Fitting a nanobody to a helical surface of LexA

A surface that sets aromatic rings and small alanines among charged and polar groups poses a double problem: a binder must cover the nonpolar parts closely while leaving each polar group a partner or access to water. The target here is such a site on LexA, the repressor of the bacterial DNA damage response, from Pseudomonadota. All structures and binding effects described are computed, and none is measured.

Target sequence: MLRITTRQQEILEFIRNALENFGAPPTRAEIATAFGFASHNAAEEHLRALARKGLITLEPGSARGIRLVEQLGLPLIGSVADRQCRRR

Starting nanobody: QVQLVESGGGLVQAGASLRLSCAASGSISNYIILAMGWYRQAPGKQRELVAAIYTYDTNTNYADSVKGRFTISRDRAKNMVYLQMNSLKPEDTAVYYCNFKLFGRGGTQDSWGQGTQVTVSS

Folding the sequences together gives this model.
Amino acid sequence: MLRITTRQQEILEFIRNALENFGAPPTRAEIATAFGFASHNAAEEHLRALARKGLITLEPGSARGIRLVEQLGLPLIGSVADRQCRRR
Amino acid sequence: QVQLVESGGGLVQAGASLRLSCAASGSISNYIILAMGWYRQAPGKQRELVAAIYTYDTNTNYADSVKGRFTISRDRAKNMVYLQMNSLKPEDTAVYYCNFKLFGRGGTQDSWGQGTQVTVSS
Repeated sequence: MLRITTRQQEILEFIRNALENFGAPPTRAEIATAFGFASHNAAEEHLRALARKGLITLEPGSARGIRLVEQLGLPLIGSVADRQCRRR
Repeated sequence: QVQLVESGGGLVQAGASLRLSCAASGSISNYIILAMGWYRQAPGKQRELVAAIYTYDTNTNYADSVKGRFTISRDRAKNMVYLQMNSLKPEDTAVYYCNFKLFGRGGTQDSWGQGTQVTVSS
């Protein structure tokens, strides 16, 4: 069973919101600010924990080098969306 | 543009209470608010954090000198942040500034209010 803490779920949602609303993931500093972490190193440690769980990937040397890993299979949504698109 | 307006400052005696308010206006809906907080600056001193509240956490951050006496709170619907100041001391005398940290296209920016004077007499 993959265990995701409440804090980890919140960080993933923040990254998703940034990508959806602004087209770019947040920096470590922006994560630290949003979550009240003492430093960007604390945000980095949270990000590394998420990456170890296979939930994100991190690009070295990039301030905004965070990518979400879509691990959930959503075949029901994909099938329903395909039929709905065809009817439109 | 986001604009912040503080209110609630004044002159009070030691031991009294004050409640500061900060209202945000303008294009606030173009941003994700990351954090809201109160800072203060006494004459001859650097501006220091008093209290902060973070959007994705229920935790608050208080300066050690105000823990147990000051409480930060917010109204998400009205985009307001408050500072309840109890058991005021002369050492709390300062200009108090409201700050919103905003995330939008192009990254993070700070919005600051004009400041409100709090003076605590002995």

Numbering runs sequentially along each chain and follows no antibody scheme. All three binding loops (CDRs) meet the target in the starting model. In CDR1, Ile32 lies against target Asn17 and Phe22, and Leu34 against target Phe14, Glu30, Thr33 and Ala34. In CDR2, Tyr54 and Tyr56 gather around target Phe35, while Asp57 pairs with target Arg7. CDR3 contributes Lys101, Phe103, Arg105 and Thr108. Every mutation is in the nanobody, and each variant is compared with the parent sequence, meaning the best design so far.

The first variant combines Asp57Tyr and Asn59His, and it ranks far worse. Asp57 forms a salt bridge with target Arg7, whereas Asn59 has no lasting contact. Trading a compact carboxylate for a large neutral ring may be the cause, but the variant cannot be placed reliably on LexA, and the two effects cannot be separated.

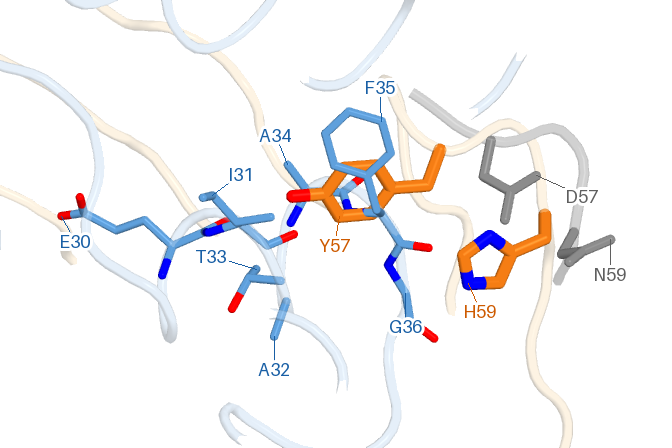
Asp57Tyr and Asn59His are overlaid on the parent pose near target residues Glu30 to Gly36, with old side chains gray, new ones orange and the target blue. The close-ups each come from a single predicted structure, whose polar contacts are dashed; the discussion ignores those that don't recur across predictions.

Leu34Asn with Tyr54Lys is predicted to be strongly deleterious. In the parent, Leu34 lies against target Phe14 and Ala34, among others, and Tyr54 covers target Phe35 and Gly36. No dependable binding mode emerges, plausibly because an amide and a charged amine are costly to strip of water against these nonpolar surfaces.

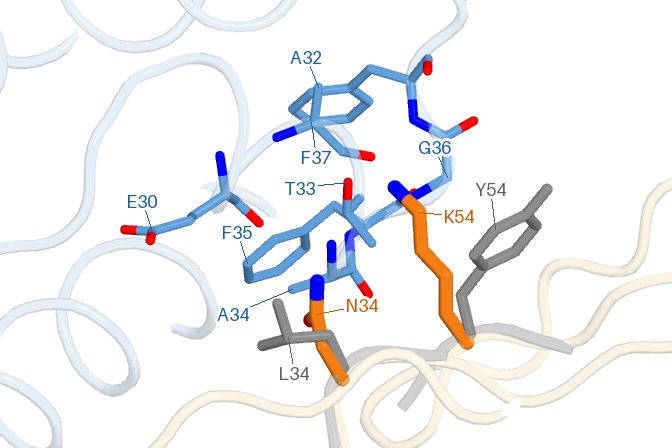
Leu34Asn and Tyr54Lys are overlaid on the parent pose near target Glu30, Ala34, Phe35 and Gly36.

With Tyr54Leu and Asp57Glu, predicted binding is much weaker. Both look conservative, since leucine remains hydrophobic and glutamate remains negative, yet the nanobody's placement becomes uncertain. A flat ring against target Phe35 and Gly36, a short side chain near target Arg7, or both may matter more than chemical class.

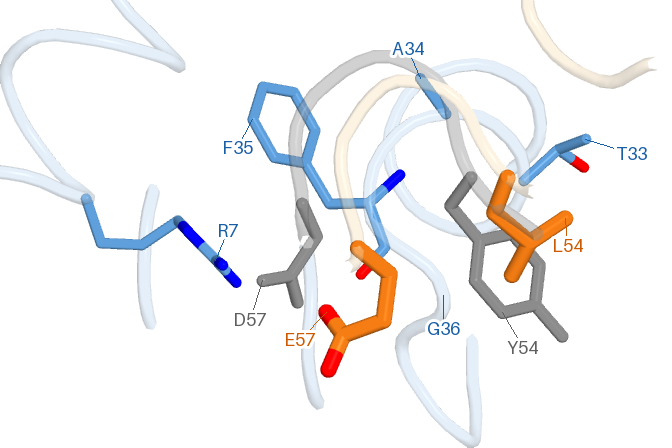
Tyr54Leu and Asp57Glu are shown with target Arg7 and Thr33 to Gly36.

The pair Leu34Tyr and Gly107Arg ranks far worse. Leu34 sits in the middle of the interface, while Gly107 in CDR3 only grazes target Glu30 and Arg64. Both mutations add bulk, and without a trustworthy model of the complex, either could be responsible.

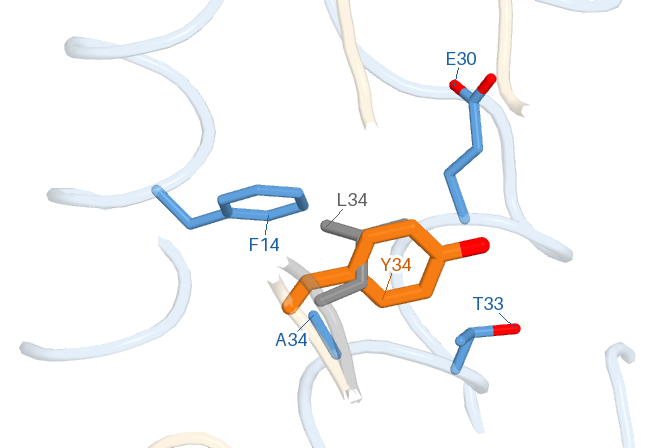
Leu34Tyr from this pair is overlaid on the parent pose among target Phe14, Glu30, Thr33 and Ala34.

Leu34Tyr alone is predicted to be very harmful, so the damage does not require Gly107Arg. Again the nanobody finds no settled position. The likely explanation is that the space bounded by target Phe14, Glu30, Thr33 and Ala34 accepts leucine but not a longer, rigid phenol.

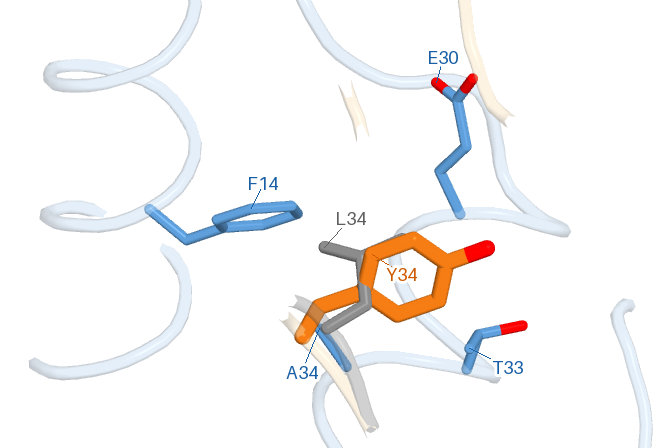
Leu34Tyr alone is overlaid on the parent pose among target Phe14, Glu30, Thr33 and Ala34.

Asp57Ser with Phe103Leu is predicted to be beneficial. Ser57 replaces the salt bridge to target Arg7 with a hydrogen bond and also touches target Phe35. Leu103 keeps the ring's contacts with target Phe14, Phe22 and Glu30 but gives up Ala18 and Pro26. Elsewhere, nanobody Tyr56 gains a hydrogen bond to target Asn17 while losing its packing and backbone bond with target Ala34, and nanobody Thr108 loses a hydrogen bond to target Glu30. The smaller side chains may fit more easily, although neither can be credited alone. Both enter the parent sequence.

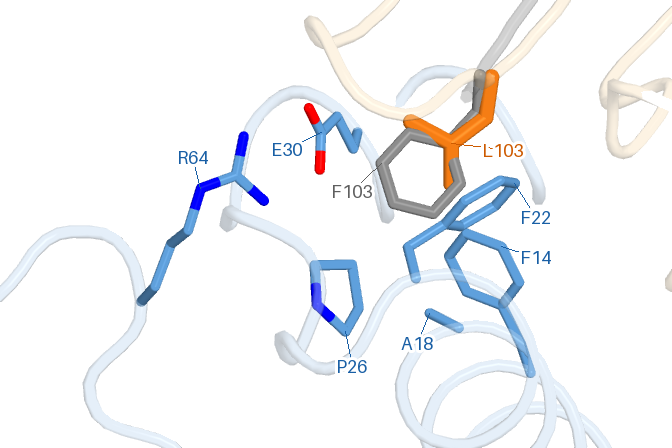
Phe103Leu is shown with target Phe14, Ala18, Phe22, Pro26, Glu30 and Arg64.

Tyr56Val makes predicted binding much weaker. The parent's tyrosine rests against target Glu13, Phe14 and Phe35 and hydrogen-bonds to target Asn17, whereas the variant has no well-defined binding mode. Valine lacks the hydroxyl and is probably too short to span the two phenylalanines.

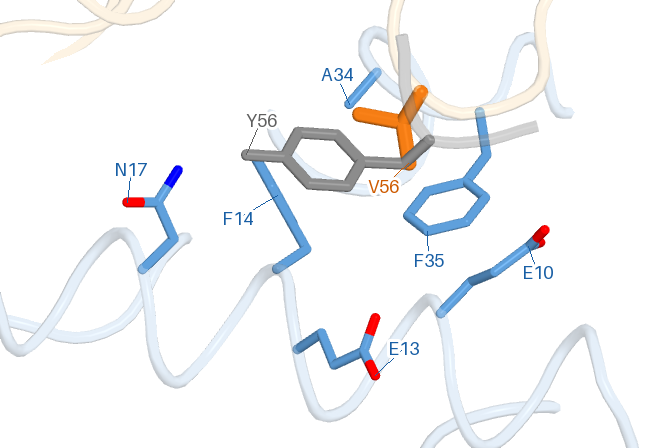
Tyr56Val is shown near target Glu13, Phe14, Asn17 and Phe35.

Thr55Ile is predicted to be neutral. Although this CDR2 position lies between two interface tyrosines, neither threonine nor isoleucine makes a persistent contact with LexA, which may explain the indifference. The parent sequence keeps threonine.

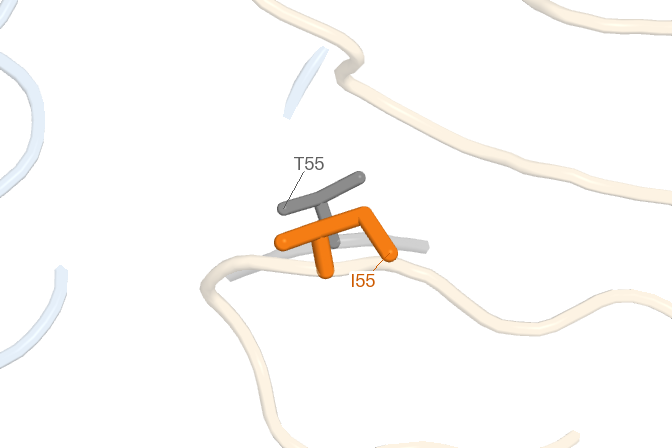
Thr55Ile is shown with no target residue close enough to be drawn.

A variant carrying Leu34Phe and Tyr56Ile ranks far worse. It adds a ring where leucine meets target Phe14, Thr33 and Ala34, and removes one that lies against target Phe14 and Phe35. No reliable complex results. Each change resembles an earlier harmful single mutation, suggesting that hydrophobicity cannot make up for unsuitable shape.

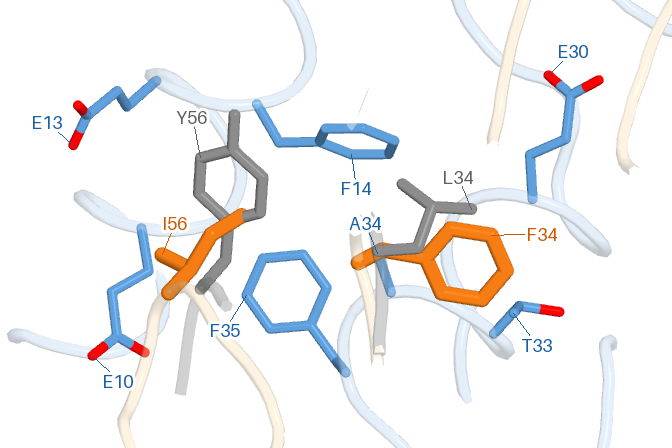
Tyr56Ile and Leu34Phe are overlaid on the parent pose near target Glu13, Phe14, Thr33, Ala34 and Phe35.

Met36Gln together with Thr55Ser is predicted to be helpful. Ser55 gains a backbone-to-backbone hydrogen bond with target Ala34, nanobody Tyr56 recovers its own backbone bond and packing there, and nanobody Leu34 again reaches target Glu30. Nanobody position 36 has no stable target contact before or after. Because the new bonds use the main chain, the benefit may come from how the loops sit, and either mutation could contribute. Both are carried forward.

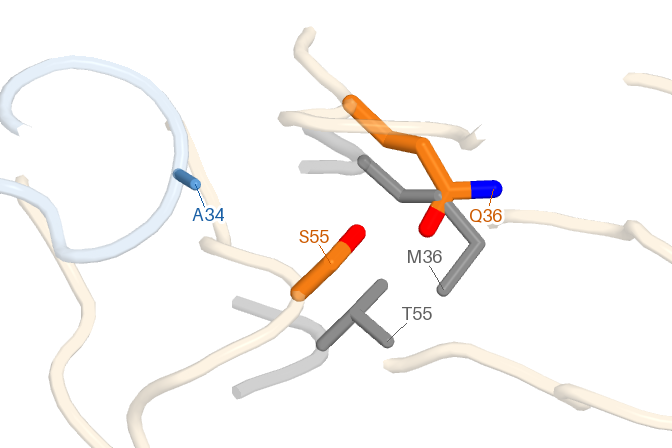
Thr55Ser and Met36Gln are shown with target Ala34.

Ser57Leu is predicted to be strongly deleterious. Serine lies against target Phe35, a seemingly good neighbor for leucine, yet the variant cannot be positioned with confidence. Limited room is a reasonable inference, consistent with the earlier variants that carry tyrosine or glutamate here.

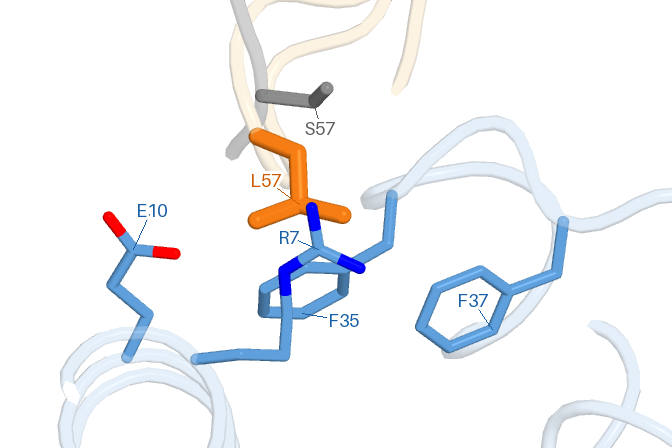
Ser57Leu is overlaid on the parent pose near target Arg7, Glu10, Phe35 and Phe37.

With Gly104Arg, predicted binding is far weaker. The glycine only brushes target Phe22; in the variant, the nanobody sits differently and the arginine makes a glancing contact with target Glu10. Glycine may be valuable here for its small size or for the backbone shapes it allows CDR3.

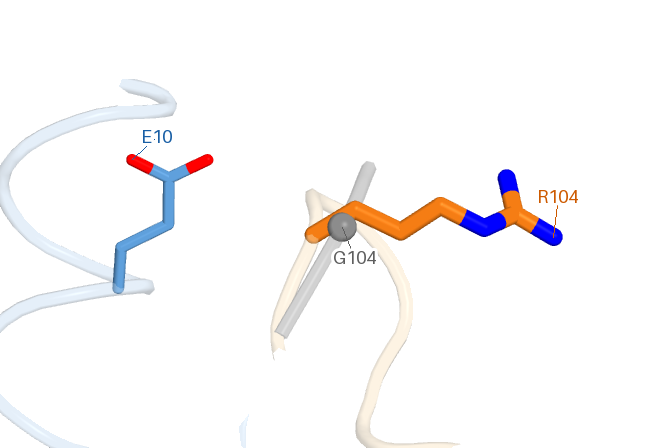
Gly104Arg is shown near target Glu10, with the parent overlaid on the variant's pose.

Tyr56Ser with Leu103Tyr ranks much worse. Ser56 keeps the backbone bond to target Ala34 and still touches Ala34 and Phe35, but no longer reaches target Phe14. Tyr103 contacts target Ala18, Phe22, Pro26 and Glu30 and hydrogen-bonds to target Arg64, yet it too leaves Phe14. The new contacts apparently fail to compensate for uncovering that ring, though each mutation's share is unknown.

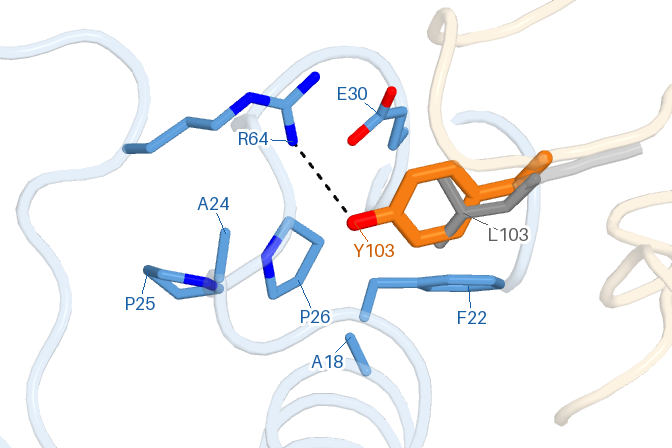
Leu103Tyr is shown near target Ala18, Phe22, Pro26, Glu30 and Arg64.

The combination of Tyr31Arg and Gly107Ser is predicted to be very harmful. Tyr31 in CDR1 lightly touches target Phe22, as Gly107 does target Glu30 and Arg64. Neither replacement holds a contact, and the binding orientation changes. Such slight lost contacts do not explain so large an effect.

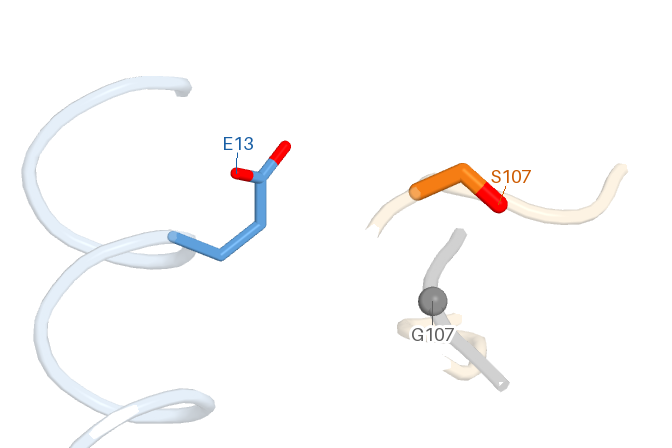
Gly107Ser is shown near target Glu13, with the parent overlaid on the variant's pose.

Thr108Ser ranks better. In the current parent, threonine hydrogen-bonds to target Glu30. Serine keeps that bond, adds one through its backbone and packs against the same glutamate. Removing a methyl group while retaining the hydroxyl probably lets CDR3 approach the carboxylate more closely. This mutation joins the parent sequence.

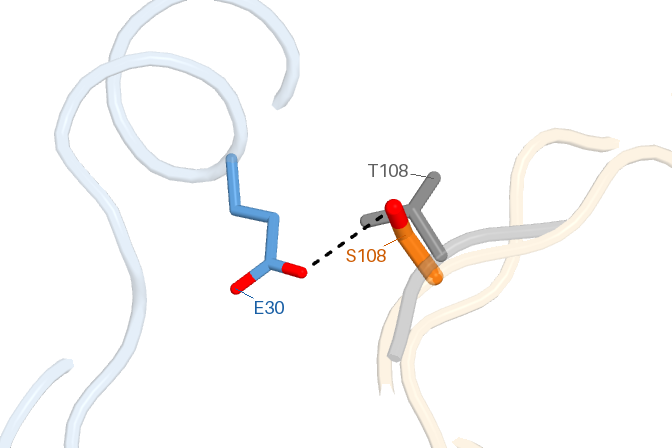
Thr108Ser is shown with target Glu30.

Ile32Asn with Gly107Asn is predicted to be deleterious. Asn32 still touches target Phe22 but exchanges isoleucine's packing against target Asn17 for a hydrogen bond, while Asn107 loses glycine's faint contacts. An exposed hydrogen bond competes with water and may be worth less than the packing it replaces, although the lost glycine could also be responsible.

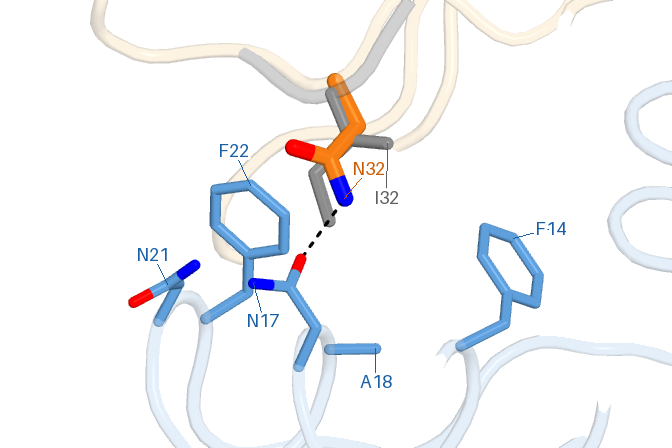
Ile32Asn is shown with target Phe14, Asn17, Ala18, Asn21 and Phe22.

For Tyr54Met with Gly107Thr, predicted binding is weaker. The nanobody adopts another orientation, in which position 54 leaves target Phe35 and Gly36 for target Ala18, Phe22 and Pro26, and Thr107 has no steady partner. Flexible methionine may anchor CDR2 less well than a flat tyrosine, but its effect is not isolated.

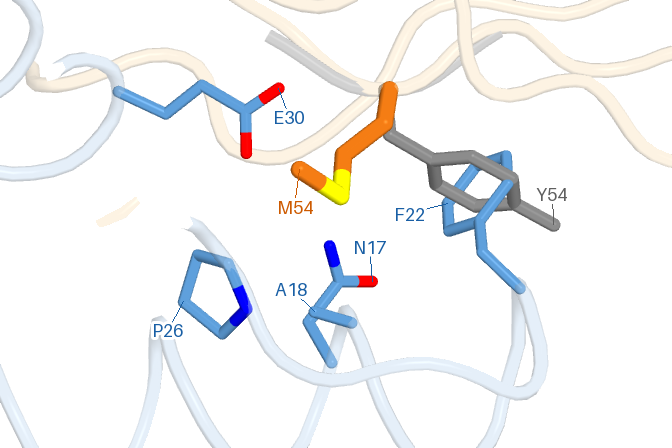
Tyr54Met is shown near target Ala18, Phe22 and Pro26, with the parent overlaid on the variant's pose.

Tyr54Ile and Gly104Tyr together rank far worse. The variant loses the ring covering target Phe35 and Gly36, adds bulk where glycine skims target Phe22, and yields no convincing complex. Either change could be at fault, since both positions also figure in earlier unfavorable variants.

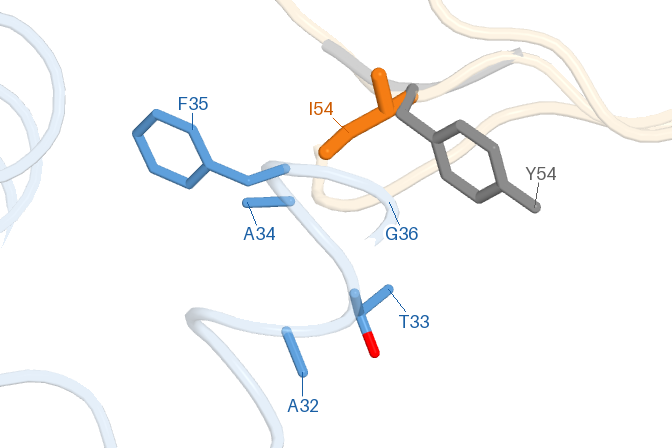
Tyr54Ile is overlaid on the parent pose beside target residues Ala32 to Gly36.

Tyr54His with Arg105Ser is predicted to be strongly deleterious. His54 meets target Phe14, Ala18 and Phe22 instead of Phe35 and Gly36. Position 105 swaps a marginal contact with target Phe22 for one with target Glu10, and nanobody Leu103 loses target Glu30. The smaller, more polar ring may be a poor substitute for tyrosine, though the loss of arginine may also count.

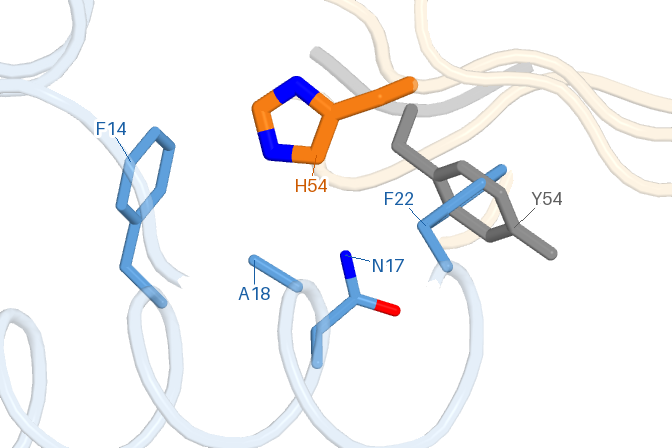
Tyr54His is shown near target Phe14, Asn17, Ala18 and Phe22, with the parent overlaid on the variant's pose.

The best design overall carries Met36Gln, Thr55Ser, Asp57Ser, Phe103Leu and Thr108Ser. It ranks far better than the starting nanobody, and its interface is predicted with confidence.

Final nanobody: QVQLVESGGGLVQAGASLRLSCAASGSISNYIILAQGWYRQAPGKQRELVAAIYSYSTNTNYADSVKGRFTISRDRAKNMVYLQMNSLKPEDTAVYYCNFKLLGRGGSQDSWGQGTQVTVSS

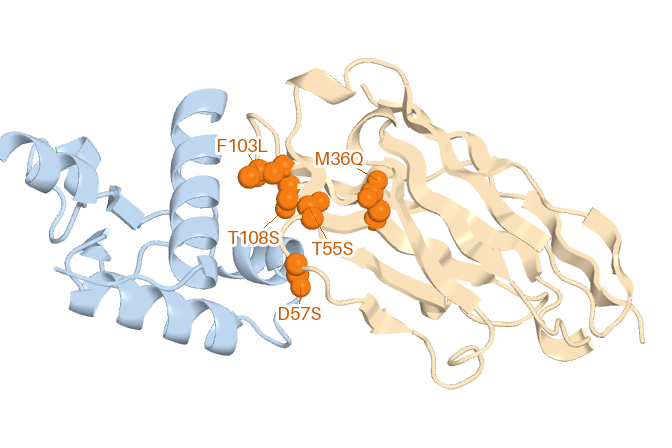
The final complex is shown with LexA pale blue, the nanobody pale orange and the side chains that differ from the start as orange spheres.

The predictions favor a binder that covers target Phe14, Phe22 and Phe35 with side chains of closely matched size. Nanobody Leu34, Tyr56 and Leu103 converge on target Phe14, Ile32 and Leu103 share target Phe22, and Tyr54 and Tyr56 lie against target Phe35, while Lys101 rests on target Thr33. Single mutations support a medium aliphatic side chain at position 34 and a large aromatic one at 56. The preferences for isoleucine at 32, tyrosine at 54 and leucine at 103 rest on paired mutations and are less certain.

Around this core, the predictions favor small polar residues and close backbone approach. The main chain of nanobody Ser55 and Tyr56 bonds to target Ala34, Ser57 fits beside target Phe35, and Ser108 engages target Glu30 through both hydroxyl and backbone. The changes to avoid are a ring at position 34, a short side chain at 56, bulk at 57 or 104 and, more tentatively, any replacement of Tyr54 or Gly107. In these models, the site rewards keeping the hydrophobic core covered while trimming the side chains in and around it to fit.